Engineer: How does a small helical protein grip a site where exposed aromatic rings lie among glycine-rich loops and charged helices? It has to cover the greasy surface without stranding polar groups away from water. The target is an eCIS core domain-containing protein from Bacteroidales, possibly just one domain of it.

The target sequence: MKEEGGAAAYTRGEVVCLGEGLLKKVNTKRLAKLLAHELFHVMTRNNIDFRKSMYKIIGFSILDKEIKFSDDVTERFISNPDVNHYDSYAMLSVDGKQQPCTMVICSDRDYAGGSFFDYVHIGLVPLDDKFSPVMKDGKMLMYKLDDASDFYDKVGRNTGYVINPEECLADNFSIALCGDVKELPNPEIINEIVSTIRNFNVD

The starting minibinder, 70 residues long: MRFADPLFVPALRSAKEQYREYKRERGEEVDEEELERVFSDPVNKLIIAHAVMSGMDDPEEIAELVEELR

In silico complex, binder last:
Amino acid sequence: MKEEGGAAAYTRGEVVCLGEGLLKKVNTKRLAKLLAHELFHVMTRNNIDFRKSMYKIIGFSILDKEIKFSDDVTERFISNPDVNHYDSYAMLSVDGKQQPCTMVICSDRDYAGGSFFDYVHIGLVPLDDKFSPVMKDGKMLMYKLDDASDFYDKVGRNTGYVINPEECLADNFSIALCGDVKELPNPEIINEIVSTIRNFNVD
Amino acid sequence: MRFADPLFVPALRSAKEQYREYKRERGEEVDEEELERVFSDPVNKLIIAHAVMSGMDDPEEIAELVEELR
Repeated sequence: MKEEGGAAAYTRGEVVCLGEGLLKKVNTKRLAKLLAHELFHVMTRNNIDFRKSMYKIIGFSILDKEIKFSDDVTERFISNPDVNHYDSYAMLSVDGKQQPCTMVICSDRDYAGGSFFDYVHIGLVPLDDKFSPVMKDGKMLMYKLDDASDFYDKVGRNTGYVINPEECLADNFSIALCGDVKELPNPEIINEIVSTIRNFNVD
Repeated sequence: MRFADPLFVPALRSAKEQYREYKRERGEEVDEEELERVFSDPVNKLIIAHAVMSGMDDPEEIAELVEELR
């Protein structure tokens, strides 16, 4: 019987039950963390209640619908149809007020070399009361992460991979399964992930 | 699928470029065959791309990672 994902060996849900055991069996710590990271994406893709419970940990809510952007805006988005959903938001302090914002990643050019972070731009897009992008003078508003004074209060600083809530949570999940939790900036996020997993699996 | 992530290719290209730049600045030759072997390995791709997308942007750190994966 073949197991998908290779080192994940426990694709039938046993990885959660054997997280510490998996770490002891794998010779390469980097590989184990990356496989745990990918397992998180598999779990959120296949269980909406799990996804909602995890996103809540870092202050994100999931909508019942995809957020709709105009075609001219979406041409600049960097998206992967297998991973990227535009259906989540967090309440963030932007422009002097708490407002729902969704995260996008975009570029104004094709990648032509140079620093990855000169190519990729992370945007915070405020949403109106219908959860549509706020427009001003015919243009979609978009803020930088640093424009939200409470962004890192919500997502923490355990990882620099904060391009969207899914990736941030996947890294924190990998730390919970495979990482050294001592001296983390936000051990409370790890504790909440572990607690949520244990409560989720009791049923 | 992680391999189909549109950030994956730019992250890997950026890392390879920074590795070559690091070696060139030190007056060292790049073994291009070995570099391509490192970057062709699916496990290495995941490790390198994730490091870059997580904020690794220092050529020396990237070079150390690439050498670890040889």

Analyst: All structures here are models, and every effect on binding is a computed estimate that no experiment has checked. At the start, binder helices 1 and 3 meet around the target's Phe116. Helix 3 also lies against the target's Leu34 and Tyr161, and helix 4 reaches its Arg30. Each step is compared with the template, meaning the best design so far.

Engineer: What does Val52 to Tyr do, in binder helix 3?

Analyst: It scores below the template. Val52 rests against the target's Phe116, whereas the Tyr variant has no reliably modeled placement. A large phenol ring may not fit where the compact valine sits.

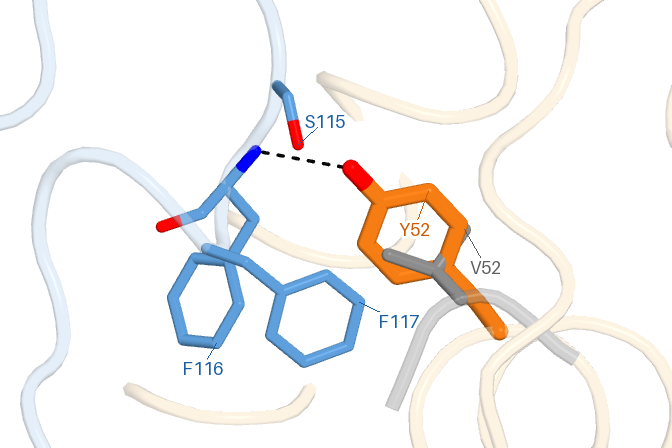
Val52 to Tyr beside target Ser115, Phe116 and Phe117, with the old side chain gray, the new one orange and target residues blue. Throughout, dashed lines are the polar contacts of just the one model drawn; a bond that most other predictions lack is treated as absent in the text.

Engineer: And Glu68 to Met, in helix 4?

Analyst: The calculation disfavors it. Glu68 forms a salt bridge with the target's Arg30, which neutral methionine cannot do. Losing that pairing is a plausible cause, though the variant's position on the target is too uncertain to inspect.

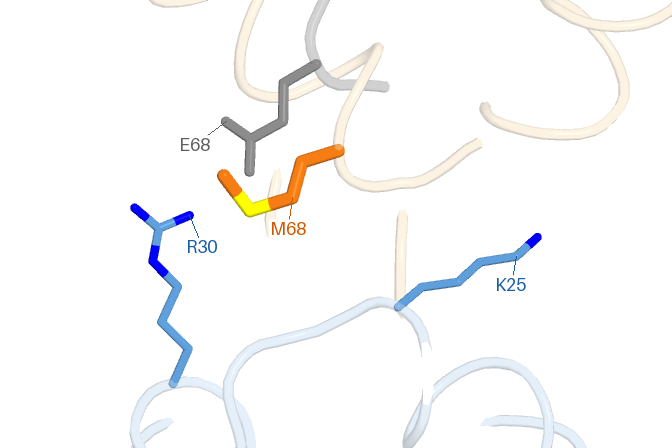
Glu68 to Met, with target Lys25 and Arg30.

Engineer: How does Leu46 to Phe fare, back in helix 3?

Analyst: It ranks about level, so the template stays. Leucine only grazes the target's Leu34, while the larger ring settles against it. Binder Glu17 and Ser54 also gain contact with target Gly113 and Gly160, respectively, but binder Arg2 comes near the like-charged target Arg45. These changes may offset each other.

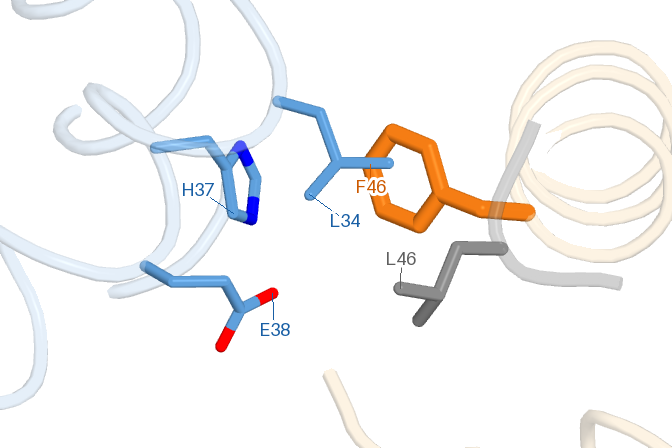
Leu46 to Phe near target Leu34, His37 and Glu38.

Engineer: What about Gly55 to Ile, in the loop after helix 3?

Analyst: That variant ranks lower. Gly55 just brushes the target's Phe117, and with isoleucine no dependable binding arrangement emerges. Glycine permits tight turns and close approaches, so a branched side chain could strain the loop or crowd the target.

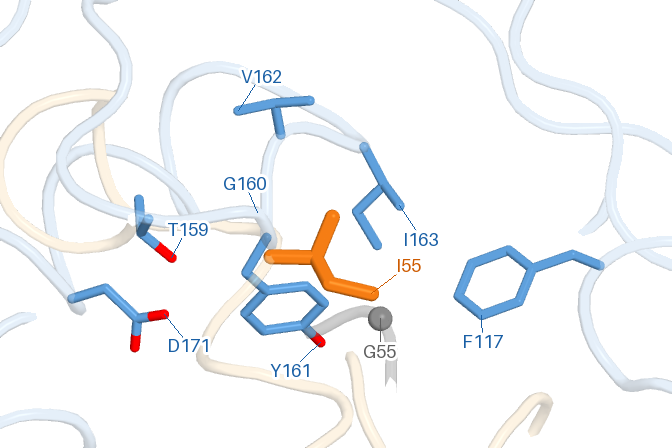
Gly55 to Ile, overlaid on the template's pose, with target Phe117, Gly160 and Tyr161.

Engineer: In helix 1, what comes of Pro10 to His?

Analyst: The two score much alike, and Pro10 stays. Proline touches the target's Tyr111, Phe116 and Tyr119, while histidine trades Tyr119 for Val120. The binder shifts, and its Ser14 now leans on Tyr111 but loses hydrogen bonds to that residue and the target's Gly114 backbone. Binder Glu17 loses its bond to Gly114 too. The new packing may roughly repay those losses.

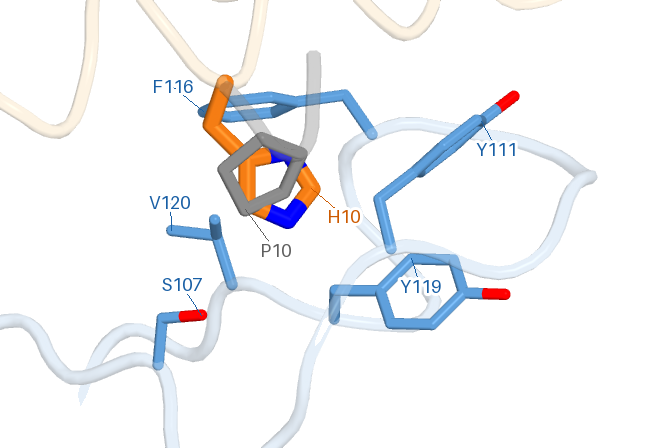
Pro10 to His among target Tyr111, Phe116, Tyr119 and Val120.

Engineer: Suppose Pro10 to Ile, Glu17 to Leu and Gly55 to Ala come together.

Analyst: The combination is disfavored by the calculation, and its docking is uncertain. It alters proline's aromatic contacts, removes the side chain with which Glu17 hydrogen-bonds to the target's Gly114 backbone, and adds a methyl group near target Phe117. No single mutation can be blamed.

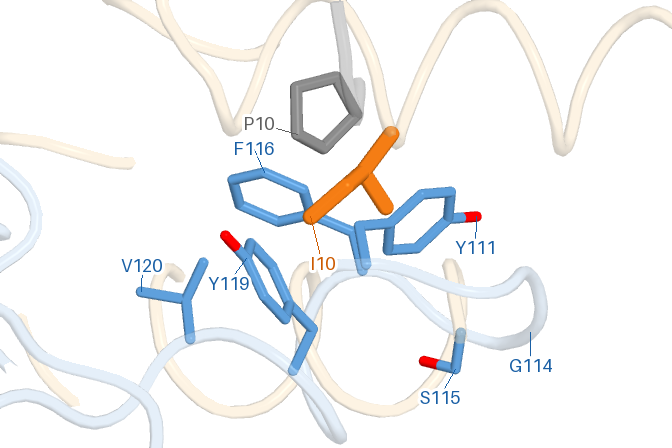
Pro10 to Ile, overlaid on the template's pose, with target Tyr111, Phe116 and Tyr119.

Engineer: What happens with Asp57 to Ser, in the loop before helix 4?

Analyst: The ranking is essentially unchanged, and the template is kept. Asp57 hydrogen-bonds to the target's Ser115 and lies against Phe117, while serine makes no lasting contact. Those interactions apparently add little, perhaps because water satisfies the polar groups about equally well.

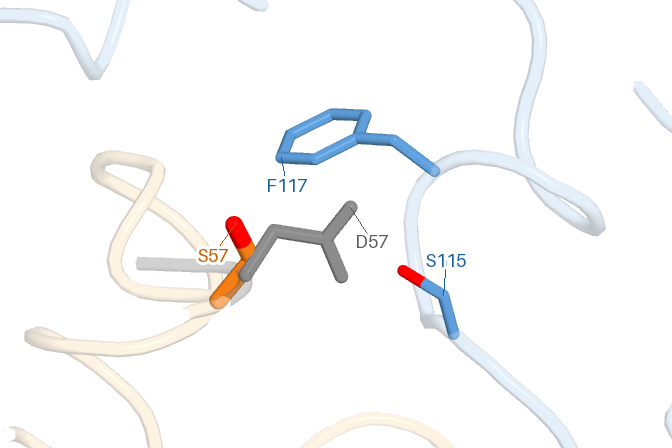
Asp57 to Ser, with target Ser115 and Phe117.

Engineer: And Phe3 to Lys, near the binder's N terminus?

Analyst: This scores above the template and replaces it. Neither side chain consistently touches the target, so direct contacts don't explain the gain. The binder does shift, and the backbone of its Pro6 gains a hydrogen bond to target Tyr119. Lysine may also suit a water-facing position better than an oily ring.

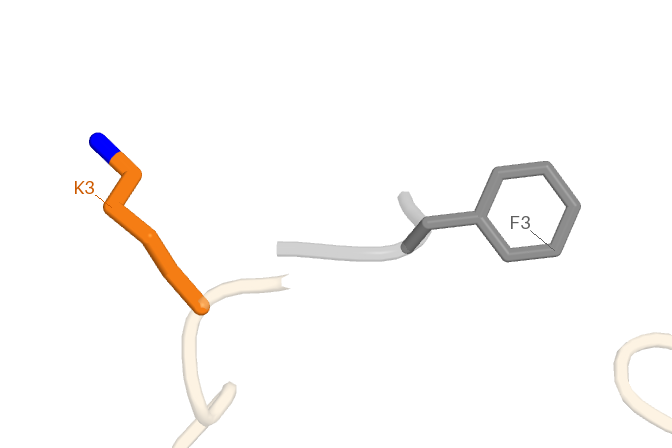
Phe3 to Lys, with the old binder laid onto the new pose and no target residue near enough to draw.

Engineer: With Lys3 in place, what does Met53 to Thr do in helix 3?

Analyst: It ranks far lower. Met53 lies against both Phe116 and Tyr161 of the target, and the Thr variant finds no convincing placement. Threonine is shorter and carries a hydroxyl, so it probably covers those rings poorly while bringing a polar group into a greasy spot.

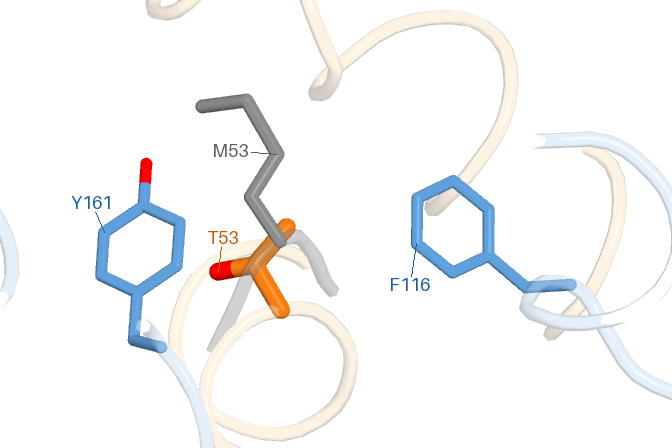
Met53 to Thr, with target Phe116 and Tyr161.

Engineer: How about Glu17 to Tyr, in helix 1?

Analyst: The calculation strongly favors it, making this the new template. Glutamate's hydrogen bond to the target's Gly114 backbone gives way to a ring lying against Gly113 and Gly114. Glycines leave the peptide backbone exposed, which likely offers a good surface for a flat aromatic group. Binder Asp5 also gains contact with target Pro81.

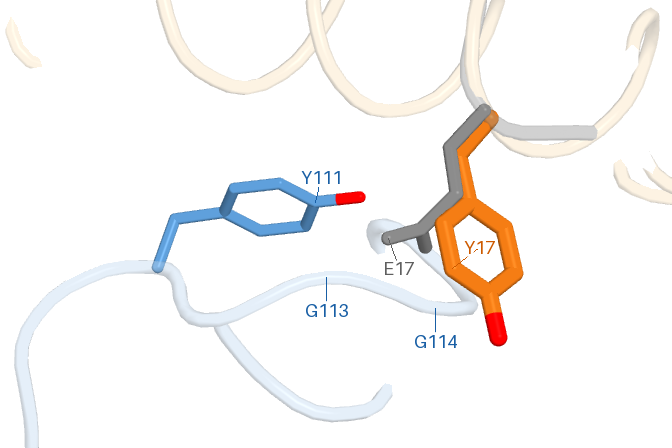
Glu17 to Tyr, with the old binder laid onto the new pose, beside target Tyr111, Gly113 and Gly114.

Engineer: What follows from combining Lys3 to Leu, Tyr17 to Arg and Lys45 to Gln?

Analyst: That design scores far below the template, with no trustworthy model of the complex. Binder Lys3 and Lys45 have no stable target contacts to lose, whereas Tyr17 covers the target's glycine loop. Removing the ring is the natural suspect, but this step cannot separate the mutations.

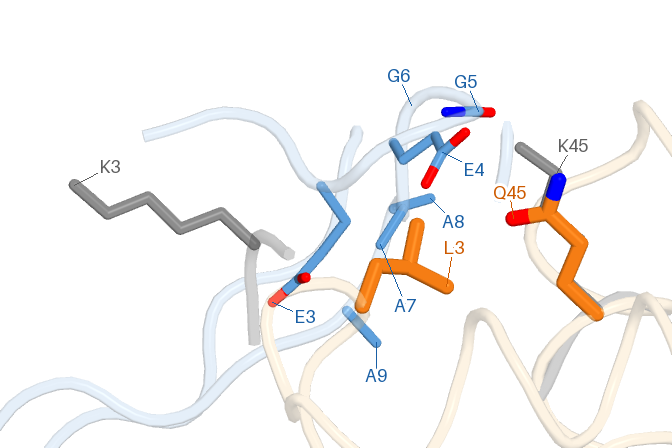
Lys3 to Leu and Lys45 to Gln, overlaid on the template's pose, with target residues Glu3 through Ala9.

Engineer: And Val52 to Ile, Met53 to Val and Glu68 to Arg together?

Analyst: They are heavily disfavored, and the binder's placement is unresolved. Both helix 3 residues that touch the target's Phe116 change size, and valine may be too short to reach its Tyr161 as well. Arg68 would also put a positive charge where glutamate pairs with target Arg30. Any of these could contribute.

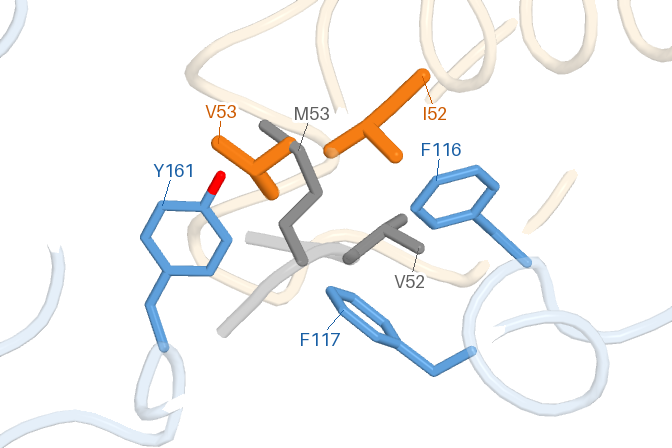
Met53 to Val and Val52 to Ile, with target Phe116, Phe117 and Tyr161.

Engineer: What about Lys3 to Gln, Pro10 to Val and Leu46 to Phe?

Analyst: This set ranks higher and is carried forward as the template. Gln3, like lysine, has no persistent target contact. Val10 keeps the target's Tyr111 and Phe116 and reaches Ile78 in place of Tyr119, while Phe46 lies against target Leu34 and His37. As the binder shifts, its Ser54 meets Gly160, and its Asp5, Pro6 and Leu7 let go of Pro81, Tyr119 and Asn80, respectively.

Better nonpolar packing may account for the gain, but the credit belongs to the set. Phe46 alone makes little difference in the starting design.

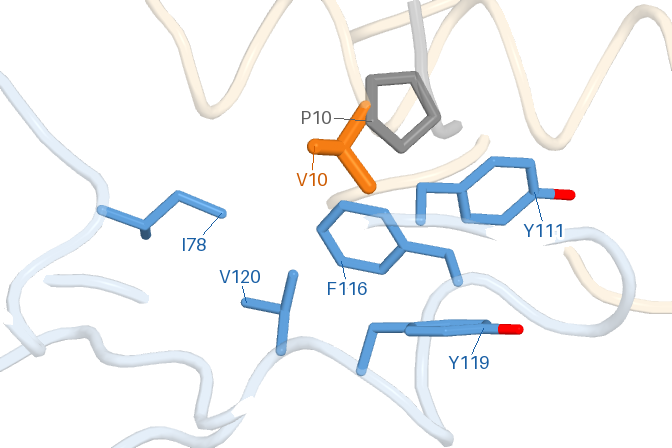
Pro10 to Val among target Ile78, Tyr111, Phe116 and Tyr119.

Engineer: How does Gly55 to Ile fare on this template?

Analyst: Here it scores far below. Glycine's light touch on the target's Phe117 again gives way to a complex that cannot be modeled with confidence. The same direction on both templates suggests that this loop position has little tolerance for bulk.

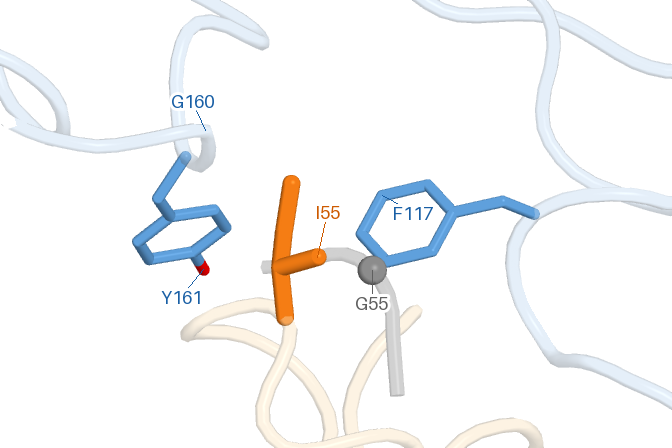
Gly55 to Ile, with target Phe117, Gly160 and Tyr161.

Engineer: And Met53 to Ile?

Analyst: It is favored by the calculation and becomes the template. Isoleucine keeps methionine's contacts with the target's Phe116 and Tyr161 and adds Ile163. Threonine and valine also branch next to the backbone, so branching is unlikely to explain their poor showing. The position seems to need enough nonpolar bulk, which isoleucine supplies in a less flexible form than methionine.

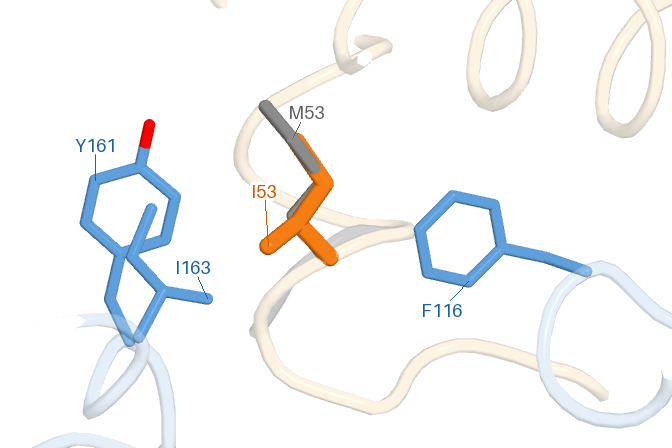
Met53 to Ile, with target Phe116, Tyr161 and Ile163.

Engineer: Where does that leave the design?

Analyst: The Ile53 template is the overall best, ranking far higher than the start, with a confidently predicted interface. It carries Phe3 to Gln, Pro10 to Val, Glu17 to Tyr, Leu46 to Phe and Met53 to Ile.

Its sequence: MRQADPLFVVALRSAKYQYREYKRERGEEVDEEELERVFSDPVNKFIIAHAVISGMDDPEEIAELVEELR

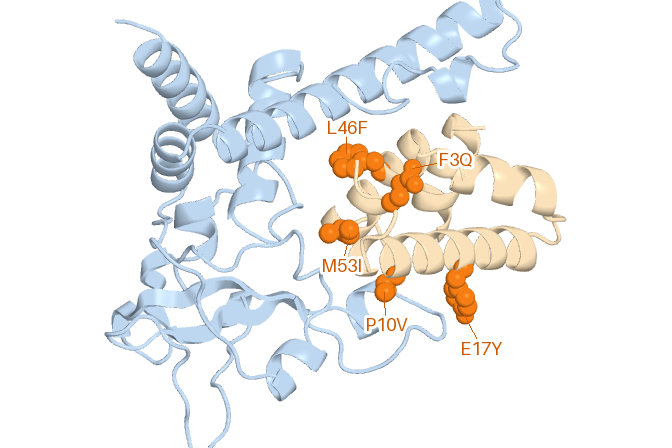
The whole final complex, with the target pale blue, the binder pale orange and side chains that differ from the start as orange spheres.

Engineer: So what does this target want from a binder?

Analyst: The predictions favor a nonpolar collar around the target's Phe116, formed here by binder Leu7, Val10, Ala11, Val52 and Ile53. Position 53 does best with a substantial hydrophobic side chain that also reaches target Tyr161 and Ile163. The largest gain from a single mutation comes from an aromatic ring at binder position 17, laid over target Gly113 and Gly114.

At the edges, the models favor keeping an acid at binder position 68 opposite target Arg30, and a polar residue at position 3. Phe46 is accommodated, and Asp57 appears dispensable. Binder Ser14 and His50 hydrogen-bond to the target's glycine loop and Asp171, respectively, though no step tests them. The calculations argue against a large ring at binder position 52, a small polar residue at 53, bulk in place of Gly55, and giving up the salt bridge at 68.